Reading substitutions in a minibinder against a GIY-YIG domain protein

The target is a bacterial GIY-YIG domain-containing protein, and the sequence used may be just one domain of it.

Target sequence: MRDFHLRFFIERRWPDGIEELIDIEDENILWAPEIAGAYVLGANQGTMFSYPWGNSPIYYIGQSRDLRKKLAEHRKYILLAKNDRGEQRWWPRYQYGASFGATVAWYLGRGSQFAHRLEYDLVTSFYEMYGSIPLANSRWPTKLRPVHGTNEG

The site includes helical residues Asn28, Leu30, Trp31 and Arg68, strand residues Trp106 and Leu108, and two loops, Pro33 to Ala36 and Gly109 to Gln113. The binder has 71 residues and meets it with two helices.

Starting design: SNPYRDLYTDLAKGVMKGFDAAFDAKKAAKKLGIDTEETRKAIEKVEDALDATRKAIMELKKVLMELDKQQ

In silico complex, binder last:
Amino acid sequence: MRDFHLRFFIERRWPDGIEELIDIEDENILWAPEIAGAYVLGANQGTMFSYPWGNSPIYYIGQSRDLRKKLAEHRKYILLAKNDRGEQRWWPRYQYGASFGATVAWYLGRGSQFAHRLEYDLVTSFYEMYGSIPLANSRWPTKLRPVHGTNEG
Amino acid sequence: SNPYRDLYTDLAKGVMKGFDAAFDAKKAAKKLGIDTEETRKAIEKVEDALDATRKAIMELKKVLMELDKQQ
């Protein structure tokens, strides 16, 4: 069921785009290639996060020049944050996965220079669907930056 | 390390290098003034072939992962 939400979100944008859908704790995460790509992380234990225009298990969208390294980092720190039981401050991208589980979907673009574009397109699509960037993302893409009200709140 | 996984990821790197070369070809066409509809379509056919190759490599990945499990 949760994999359907990740697959549905990605396939609306890139119908043939999903390379893999896998639990971040699965050792087969290491089969991600050492090349550029983008990825989407979603809670996999039933949680749906509330966004301004709807609910989604998706909490983070990222990219890397080396997918294997980046996904292994998420796996490592999600597992450490799970075992820490809240004693340390973890970046939200690890703490959400530790608290709610994480399934990752990743995909490769048409070239090494497109990882940022893939991420931008995914975040843009997420914003268009849900009214905000994912909860664990720390930066708004330039074109999506809020321009109304104060940013000092 | 893992020779089955390395075989798959080496092929994935090769496809990515092909896409990078196609991107460079598009840039070169613009610099040479031959960024025509026919040139773009020809490069797109190369990219489509790379996508088909990527799909075939994904099928090979499944076989390699199964062989790795048997070890």
């Amino acid at each position: 069921m949760r994999d359907f939400h990740l697959r549905f979100f990605i396939e609306r944008r890139w119908p043939d785009g999903i390379e893999e859908l896998i639990d971040i704790e699965d050792e087969n995460i290491l089969w991600a290639p050492e090349i550029a790509g983008a990825y989407v992380l979603g809670a996999n234990q039933g949680t749906m996060f509330s966004y301004p225009w709807g609910n989604s298990p998706i909490y983070y969208i990222g990219q890397s020049r080396d997918l294997r390294k980046k996904l292994a980092e998420h796996r490592k720190y999600i597992l450490l944050a799970k075992n820490d039981r809240g004693e340390q401050r973890w970046w939200p991208r690890y703490q959400y996965g530790a608290s709610f589980g994480a399934t990752v979907a990743w995909y490769l673009g048409r070239g090494s220079q497109f990882a940022h574009r893939l991420e931008y397109d995914l975040v843009t699509s997420f914003y268009e669907m849900y009214g905000s960037i994912p909860l664990a993302n720390s930066r708004w893409p330039t074109k999506l930056r809020p321009v109304h009200g104060t940013n000092e709140g | 390390s893992n020779p089955y996984r390395d075989l798959y990821t080496d092929l994935a790197k090769g496809v990515m290098k092909g896409f990078d070369a196609a991107f460079d070809a598009k840039k070169a066409a613009k610099k040479l003034g031959i960024d025509t509809e026919e040139t773009r379509k020809a490069i797109e056919k190369v990219e489509d072939a790379l996508d088909a190759t990527r799909k075939a490599i994904m099928e090979l990945k499944k076989v390699l992962m199964e062989l790795d499990k048997q070890q």

Every structure and outcome here is a computed prediction, and none comes from an assay. Each mutant is made from, and compared with, the best design so far. All substitutions are in the binder.

What does Arg5→Val + Glu47→Tyr do to the starting design? The modelled interaction gets much weaker. Arg5, in the first helix, lies against the target's Leu30 and Trp31, while the shorter valine reaches only Trp31. In the second helix, Tyr47 still touches the target's Arg110 but cannot replace glutamate's salt bridge, and the binder's Asp48 loses its bridge too. Lost reach or lost charge pairing could be responsible.

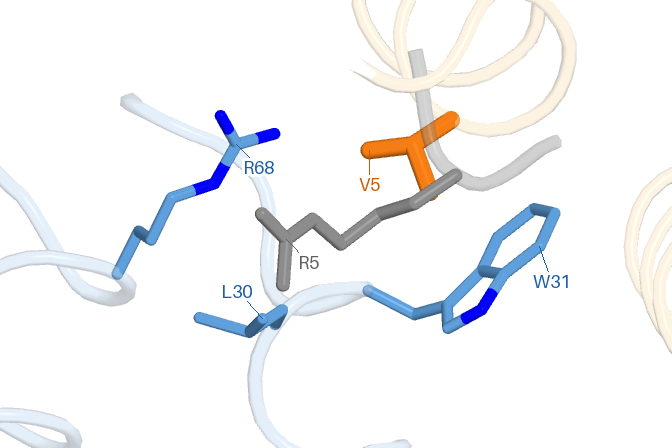
Arg5→Val near the target's Leu30, Trp31 and Arg68, with the old side chain gray, the new one orange and target residues blue. Each close-up shows one of several predicted models, with close polar atoms joined by dashes; only those that persist from model to model count as bonds in the text.

How does Asp51→Tyr + Leu64→Trp fare? It ranks far lower. Tyr51, in the second helix, rests against the target's Asp16 and Arg110, but aspartate's salt bridge to Arg110 is gone, along with those from the binder's Glu47 and Asp48. Trp64 touches the target's Trp31, as leucine does. Losing the charge pairs is a plausible cause, though the bulkier Trp64 may contribute.

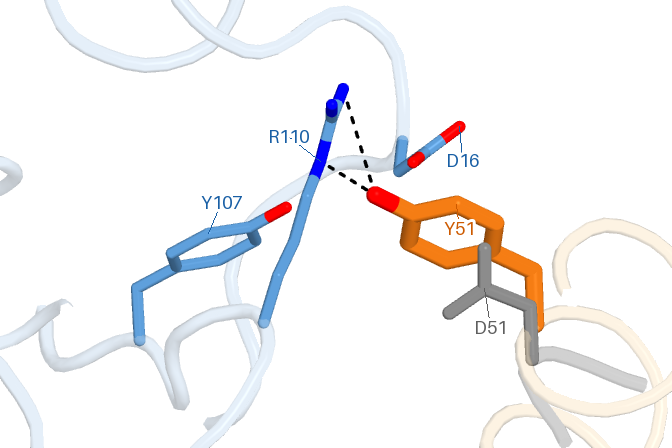
Asp51→Tyr with the target's Asp16, Tyr107 and Arg110.

What follows from Thr9→Met + Asp20→Tyr? The mutant is far inferior by the score. In the starting design, Thr9 touches the target's Pro33, and Asp20, farther along the first helix, hydrogen-bonds to the target's Ser112, including its backbone. Both replacements are larger, but the mutant cannot be placed reliably on the target, so their contacts are unknown.

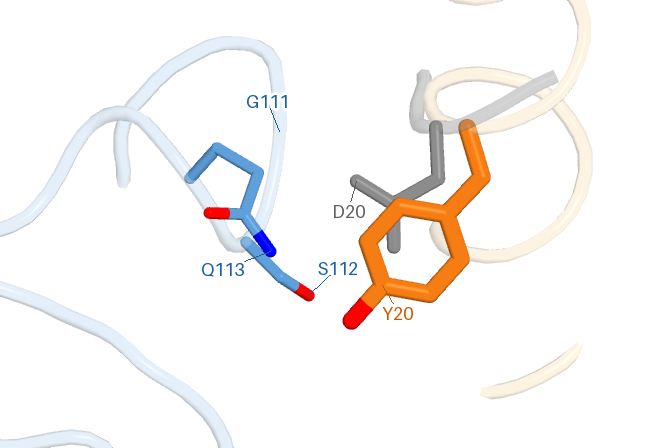
Asp20→Tyr, laid onto the earlier design's pose, with the target's Gly111, Ser112 and Gln113.

Where does Tyr4→Pro + Asp10→Asn + Met58→Glu rank? It ranks higher and becomes the best design so far. Position 4 only grazes the target's Trp31, before and after, and position 10 has no lasting contact. Met58 lies against the target's Glu19, so Glu58 brings like charges together. The binder's Tyr8 gains contact with the target's Pro33, but that also happens in two earlier mutants that rank far lower, and the salt bridges from the binder's Glu47 and Lys61 disappear. The contacts do not explain the gain.

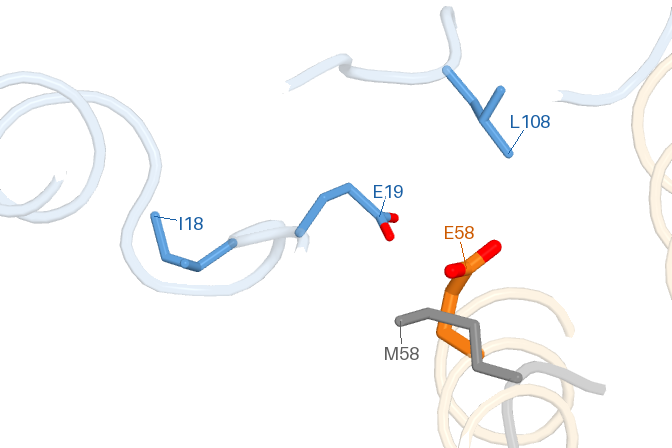
Met58→Glu with the target's Ile18, Glu19 and Leu108.

What is the effect of Arg40→Gln + Lys55→Tyr? The modelled interaction gets stronger, and both substitutions are carried forward. Position 40 stays clear of the target. Lys55, in the second helix, forms a salt bridge with the target's Asp16, whereas Tyr55 holds no lasting contact. That bridge seems dispensable, but the contacts give no reason for the improvement.

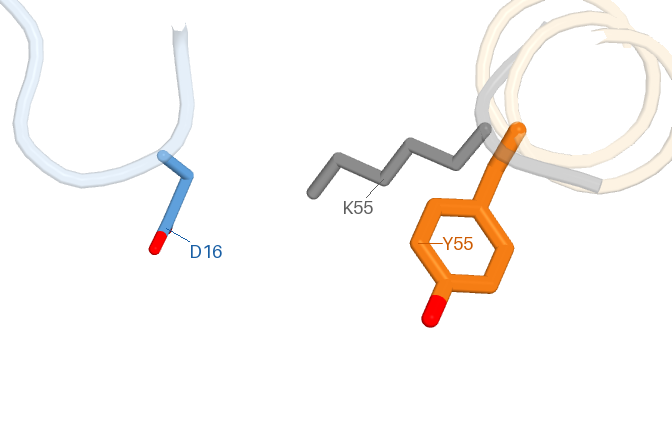
Lys55→Tyr with the target's Asp16.

How does Asp20→His + Asp68→Ala compare? It ranks much lower. The substitutions remove acids at opposite ends of the interface: Asp20 hydrogen-bonds to the target's Ser112, and Asp68 lies against the target's Trp31. No dependable arrangement of the complex emerges, so the loss cannot be traced to either end.

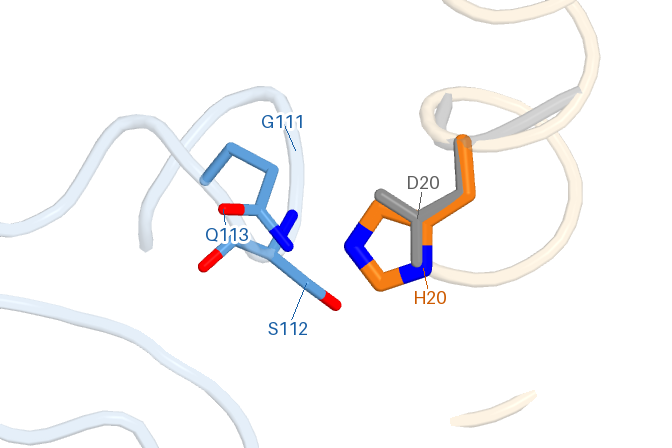
Asp20→His, laid onto the earlier design's pose, with the target's Gly111, Ser112 and Gln113.

What happens with Pro4→Ser + Phe19→Met? The modelled interaction becomes far weaker. Ser4 skims the target's Trp31 as proline does, and Met19 keeps phenylalanine's contact with the target's Arg110. However, the binder's Met16 leaves the target's Ala36 and Gly109, and the binder's Arg54 loses its hydrogen bond to the Gly109 backbone. A flat ring at 19 may seat this region better than a flexible chain, though losing proline could also matter.

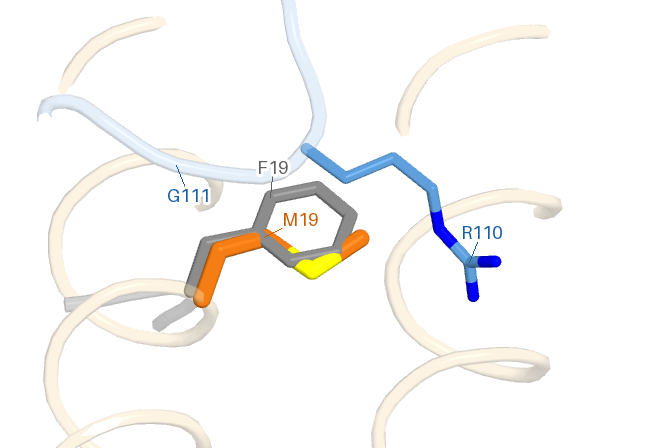
Phe19→Met with the target's Arg110 and Gly111.

What does Met16→Leu + Arg54→Leu bring? The result is much inferior by the score. Met16 reaches both target loops, touching Ile35, Ala36, Gly109 and Gly111; branched leucine keeps only Ile35 and Gly111. Arg54 hydrogen-bonds to the backbone of the target's Leu108 and Gly109, which a leucine side chain cannot do, and Leu54 scarcely reaches Leu108. Both losses probably count.

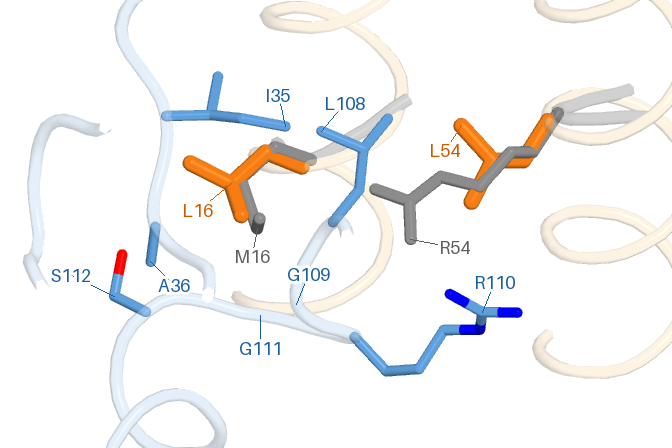
Met16→Leu + Arg54→Leu with the target's Ile35, Ala36 and Leu108 through Ser112.

How does Ala12→Trp + Glu58→Leu turn out? It ranks lower. Ala12, in the first helix, touches the target's Pro33, and tryptophan adds the target's Glu19, Trp106 and Leu108. Leu58 removes the like-charge pairing with Glu19. Both look attractive, yet the binder's Tyr8 loses Pro33 and its Lys13 loses a salt bridge to the target's Glu34. The large ring may be displacing the helix.

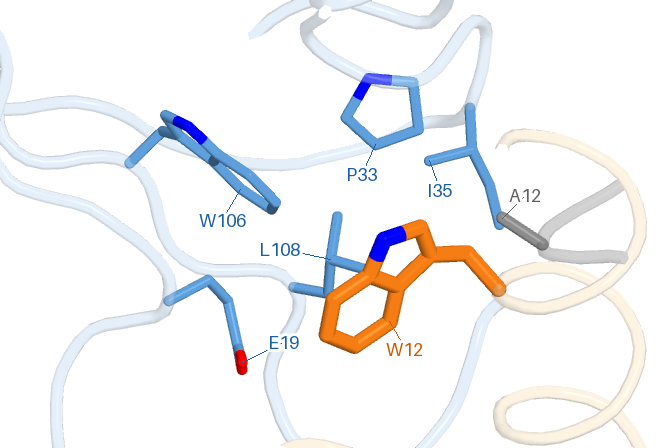
Ala12→Trp with the target's Glu19, Pro33, Ile35, Trp106 and Leu108.

What comes of Pro4→Ala + Leu64→Gln? The modelled interaction weakens greatly. Ala4 stays at the fringe of the target's Trp31, and Gln64 still touches that ring, though a polar amide may suit it less than leucine does. Farther away, the binder's Met16 and Arg54 lose some of their hold around the target's Leu108 and Gly109. Both mutants that replace Pro4 rank far lower, but neither isolates it.

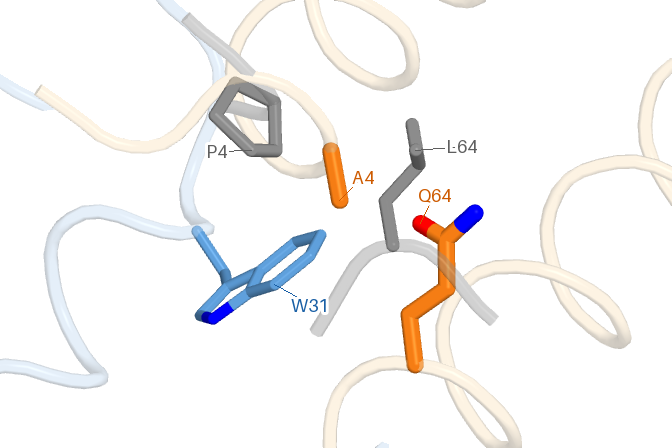
Pro4→Ala + Leu64→Gln with the target's Trp31.

Where does Arg5→Glu + Tyr8→Phe + Met16→Leu land? It ranks far below the best design so far. Three contacting residues of the first helix change together: position 5 reverses its charge beside the target's Leu30, Trp31 and Arg68, position 8 loses its hydroxyl near the target's Trp31 and Pro33, and position 16 becomes branched. Glutamate might be expected to suit Arg68, but the predicted placement is too uncertain to show any new contacts.

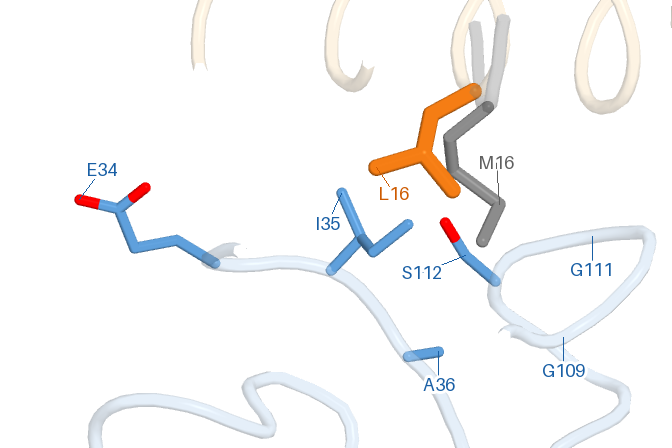
Met16→Leu, laid onto the earlier design's pose, with the target's Glu34 to Ala36, Gly109, Gly111 and Ser112.

What does Phe19→Trp + Glu47→Ala + Asp68→Glu do? By the score it is far inferior. Trp19 adds the target's Gly109 to its Arg110 contact, Glu68 gains a hydrogen bond to the target's Trp31, and position 47 hardly meets Arg110 either way. The binder's Glu44 and Asp48 even form salt bridges to Arg110. Meanwhile, the binder's Met16, Asp20 and Arg54 each lose a contact between the target's Leu108 and Ser112, suggesting that the fit there outweighs the additions.

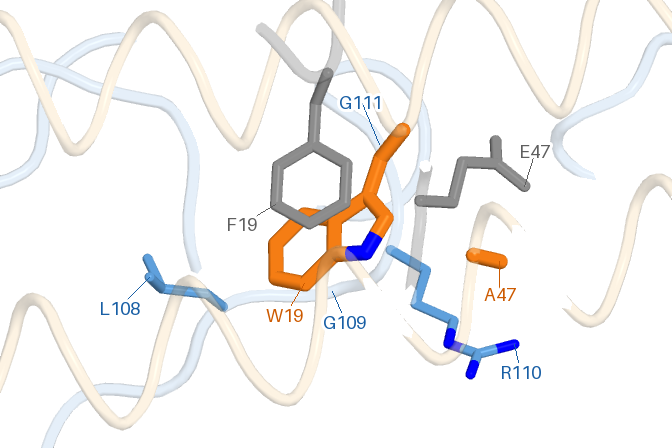
Phe19→Trp + Glu47→Ala with the target's Leu108 through Gly111.

How does Thr9→Asn + Met16→Glu fare? The modelled interaction gets stronger, and this mutant becomes the best design so far. Where Thr9 only touches the target's Pro33, Asn9 hydrogen-bonds to the target's Glu34, including its backbone. Glu16 keeps methionine's contacts with the target's Ile35 and Gly111, trades Gly109 for Ser112, and hydrogen-bonds to the Ala36 backbone. Loops often leave backbone groups available to polar partners, which probably explains the gain, though the two contributions cannot be separated.

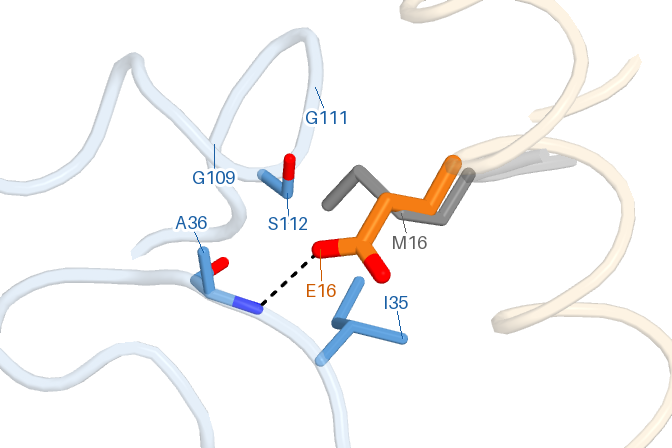
Met16→Glu with the target's Ile35, Ala36, Gly109, Gly111 and Ser112.

What is the result of Asp20→Leu + Glu59→Lys? It ranks about level and is not carried forward. Leu20 gives up the hydrogen bonds to the target's Ser112 and only brushes the target's Arg110 and Gly111, while position 59 stays out of contact. The binder's Arg54 regains a hydrogen bond to the target's Leu108 backbone, which may compensate. With Glu16 present, at least, Asp20 appears replaceable.

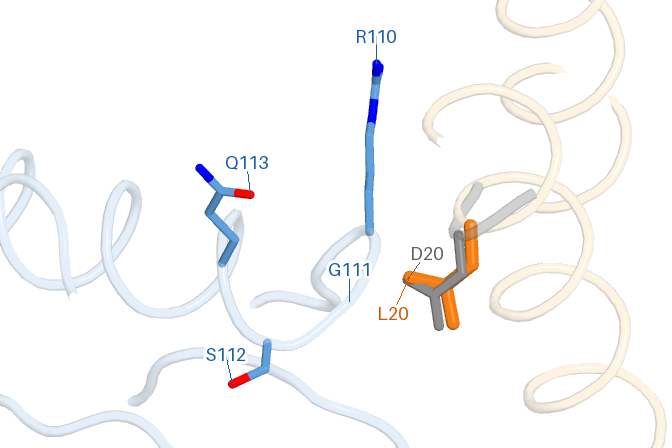
Asp20→Leu with the target's Arg110 through Gln113.

What happens with Tyr8→Gln + Glu16→Thr + Asp20→Ser? The modelled interaction gets much weaker. The ring that touches the target's Trp31 and Pro33 is removed, and the acids that hydrogen-bond to the target's Ala36 and Ser112 become short alcohols. No trustworthy placement results. Since position 20 can tolerate losing its hydrogen bonds, positions 8 and 16 are the likelier causes.

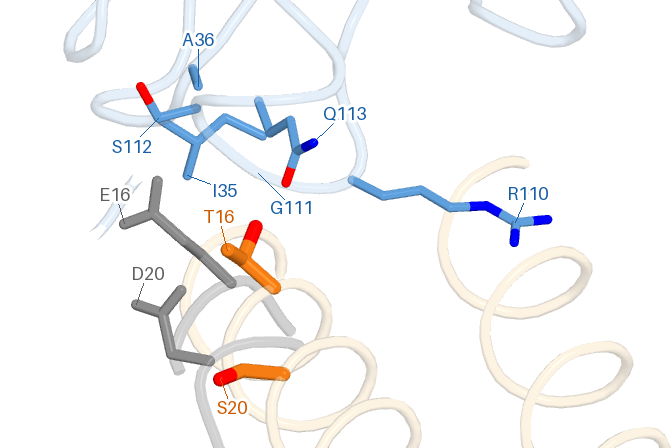
Glu16→Thr + Asp20→Ser, laid onto the earlier design's pose, with the target's Ile35, Ala36 and Arg110 through Gln113.

How does Ala12→Glu + Met65→Ile compare? It is roughly equal by the score, so the best design so far stands. Glu12 keeps the target's Pro33 and exchanges Ile35 for Leu108, which the binder's Glu58 stops touching. Ile65, late in the second helix, keeps the target's Trp31 but loses Asn28. Position 12 evidently has room for more than alanine, and the Asn28 contact seems optional.

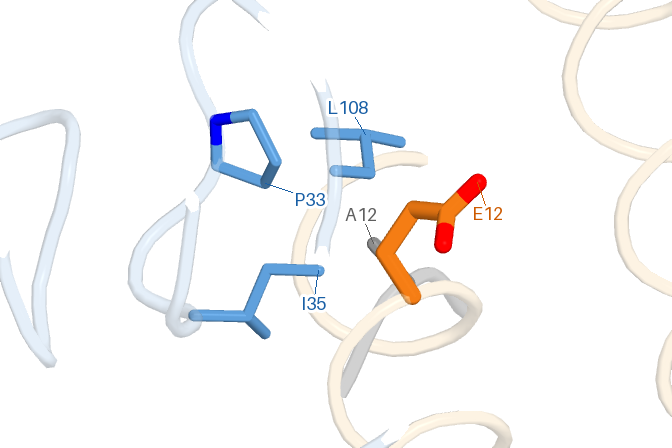
Ala12→Glu with the target's Pro33, Ile35 and Leu108.

What does Tyr8→Arg + Asp20→Tyr do? It ranks much lower. Arg8 retains the target's Pro33 but loses Trp31. Tyr20 keeps Gly111 and a backbone hydrogen bond to Ser112 on the target, losing the other Ser112 contacts. The binder's Arg54 also loses its Leu108 contact and its hydrogen bond to Gly109. Either the missing ring at 8 or the added bulk at 20 could be the cause.

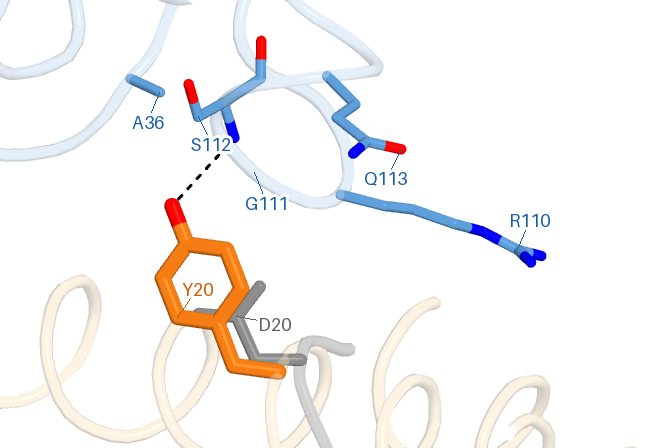
Asp20→Tyr with the target's Ala36 and Arg110 through Gln113.

The best design overall carries Tyr4→Pro + Thr9→Asn + Asp10→Asn + Met16→Glu + Arg40→Gln + Lys55→Tyr + Met58→Glu. It ranks far higher than the start, and its interface is predicted with confidence.

Final design: SNPPRDLYNNLAKGVEKGFDAAFDAKKAAKKLGIDTEETQKAIEKVEDALDATRYAIEELKKVLMELDKQQ

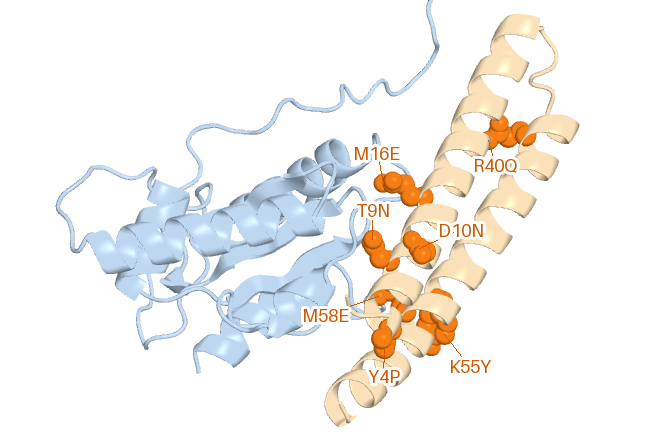
The whole final complex, with the target pale blue, the binder pale orange and side chains that differ from the start as orange spheres.

The predictions favor a binder that covers the target's Trp31 and engages both loops, although every position was tested alongside others. Around Trp31, they favor a long Arg5, Tyr8 and nonpolar side chains at 64 and 65, with leucine preferred at 64 and Lys61 and Asp68 completing the cover. Along the target's Glu34 to Ala36, they favor polar partners: Asn9 and Glu16 for hydrogen bonds and Lys13 for a salt bridge. At the other loop, they favor Arg54 reaching the backbone of the target's Gly109, and Phe19 with the acids Glu47 and Asp51 around the target's Arg110. Binder position 12 accepts alanine or glutamate, and position 20 aspartate or leucine.

The predictions argue against rings at binder positions 12, 20, 47 and 51, leucine or threonine at 16, and replacing Pro4, Tyr8, Phe19 or Arg54. Added contacts are a poor guide when they come with a looser fit against the target's loops.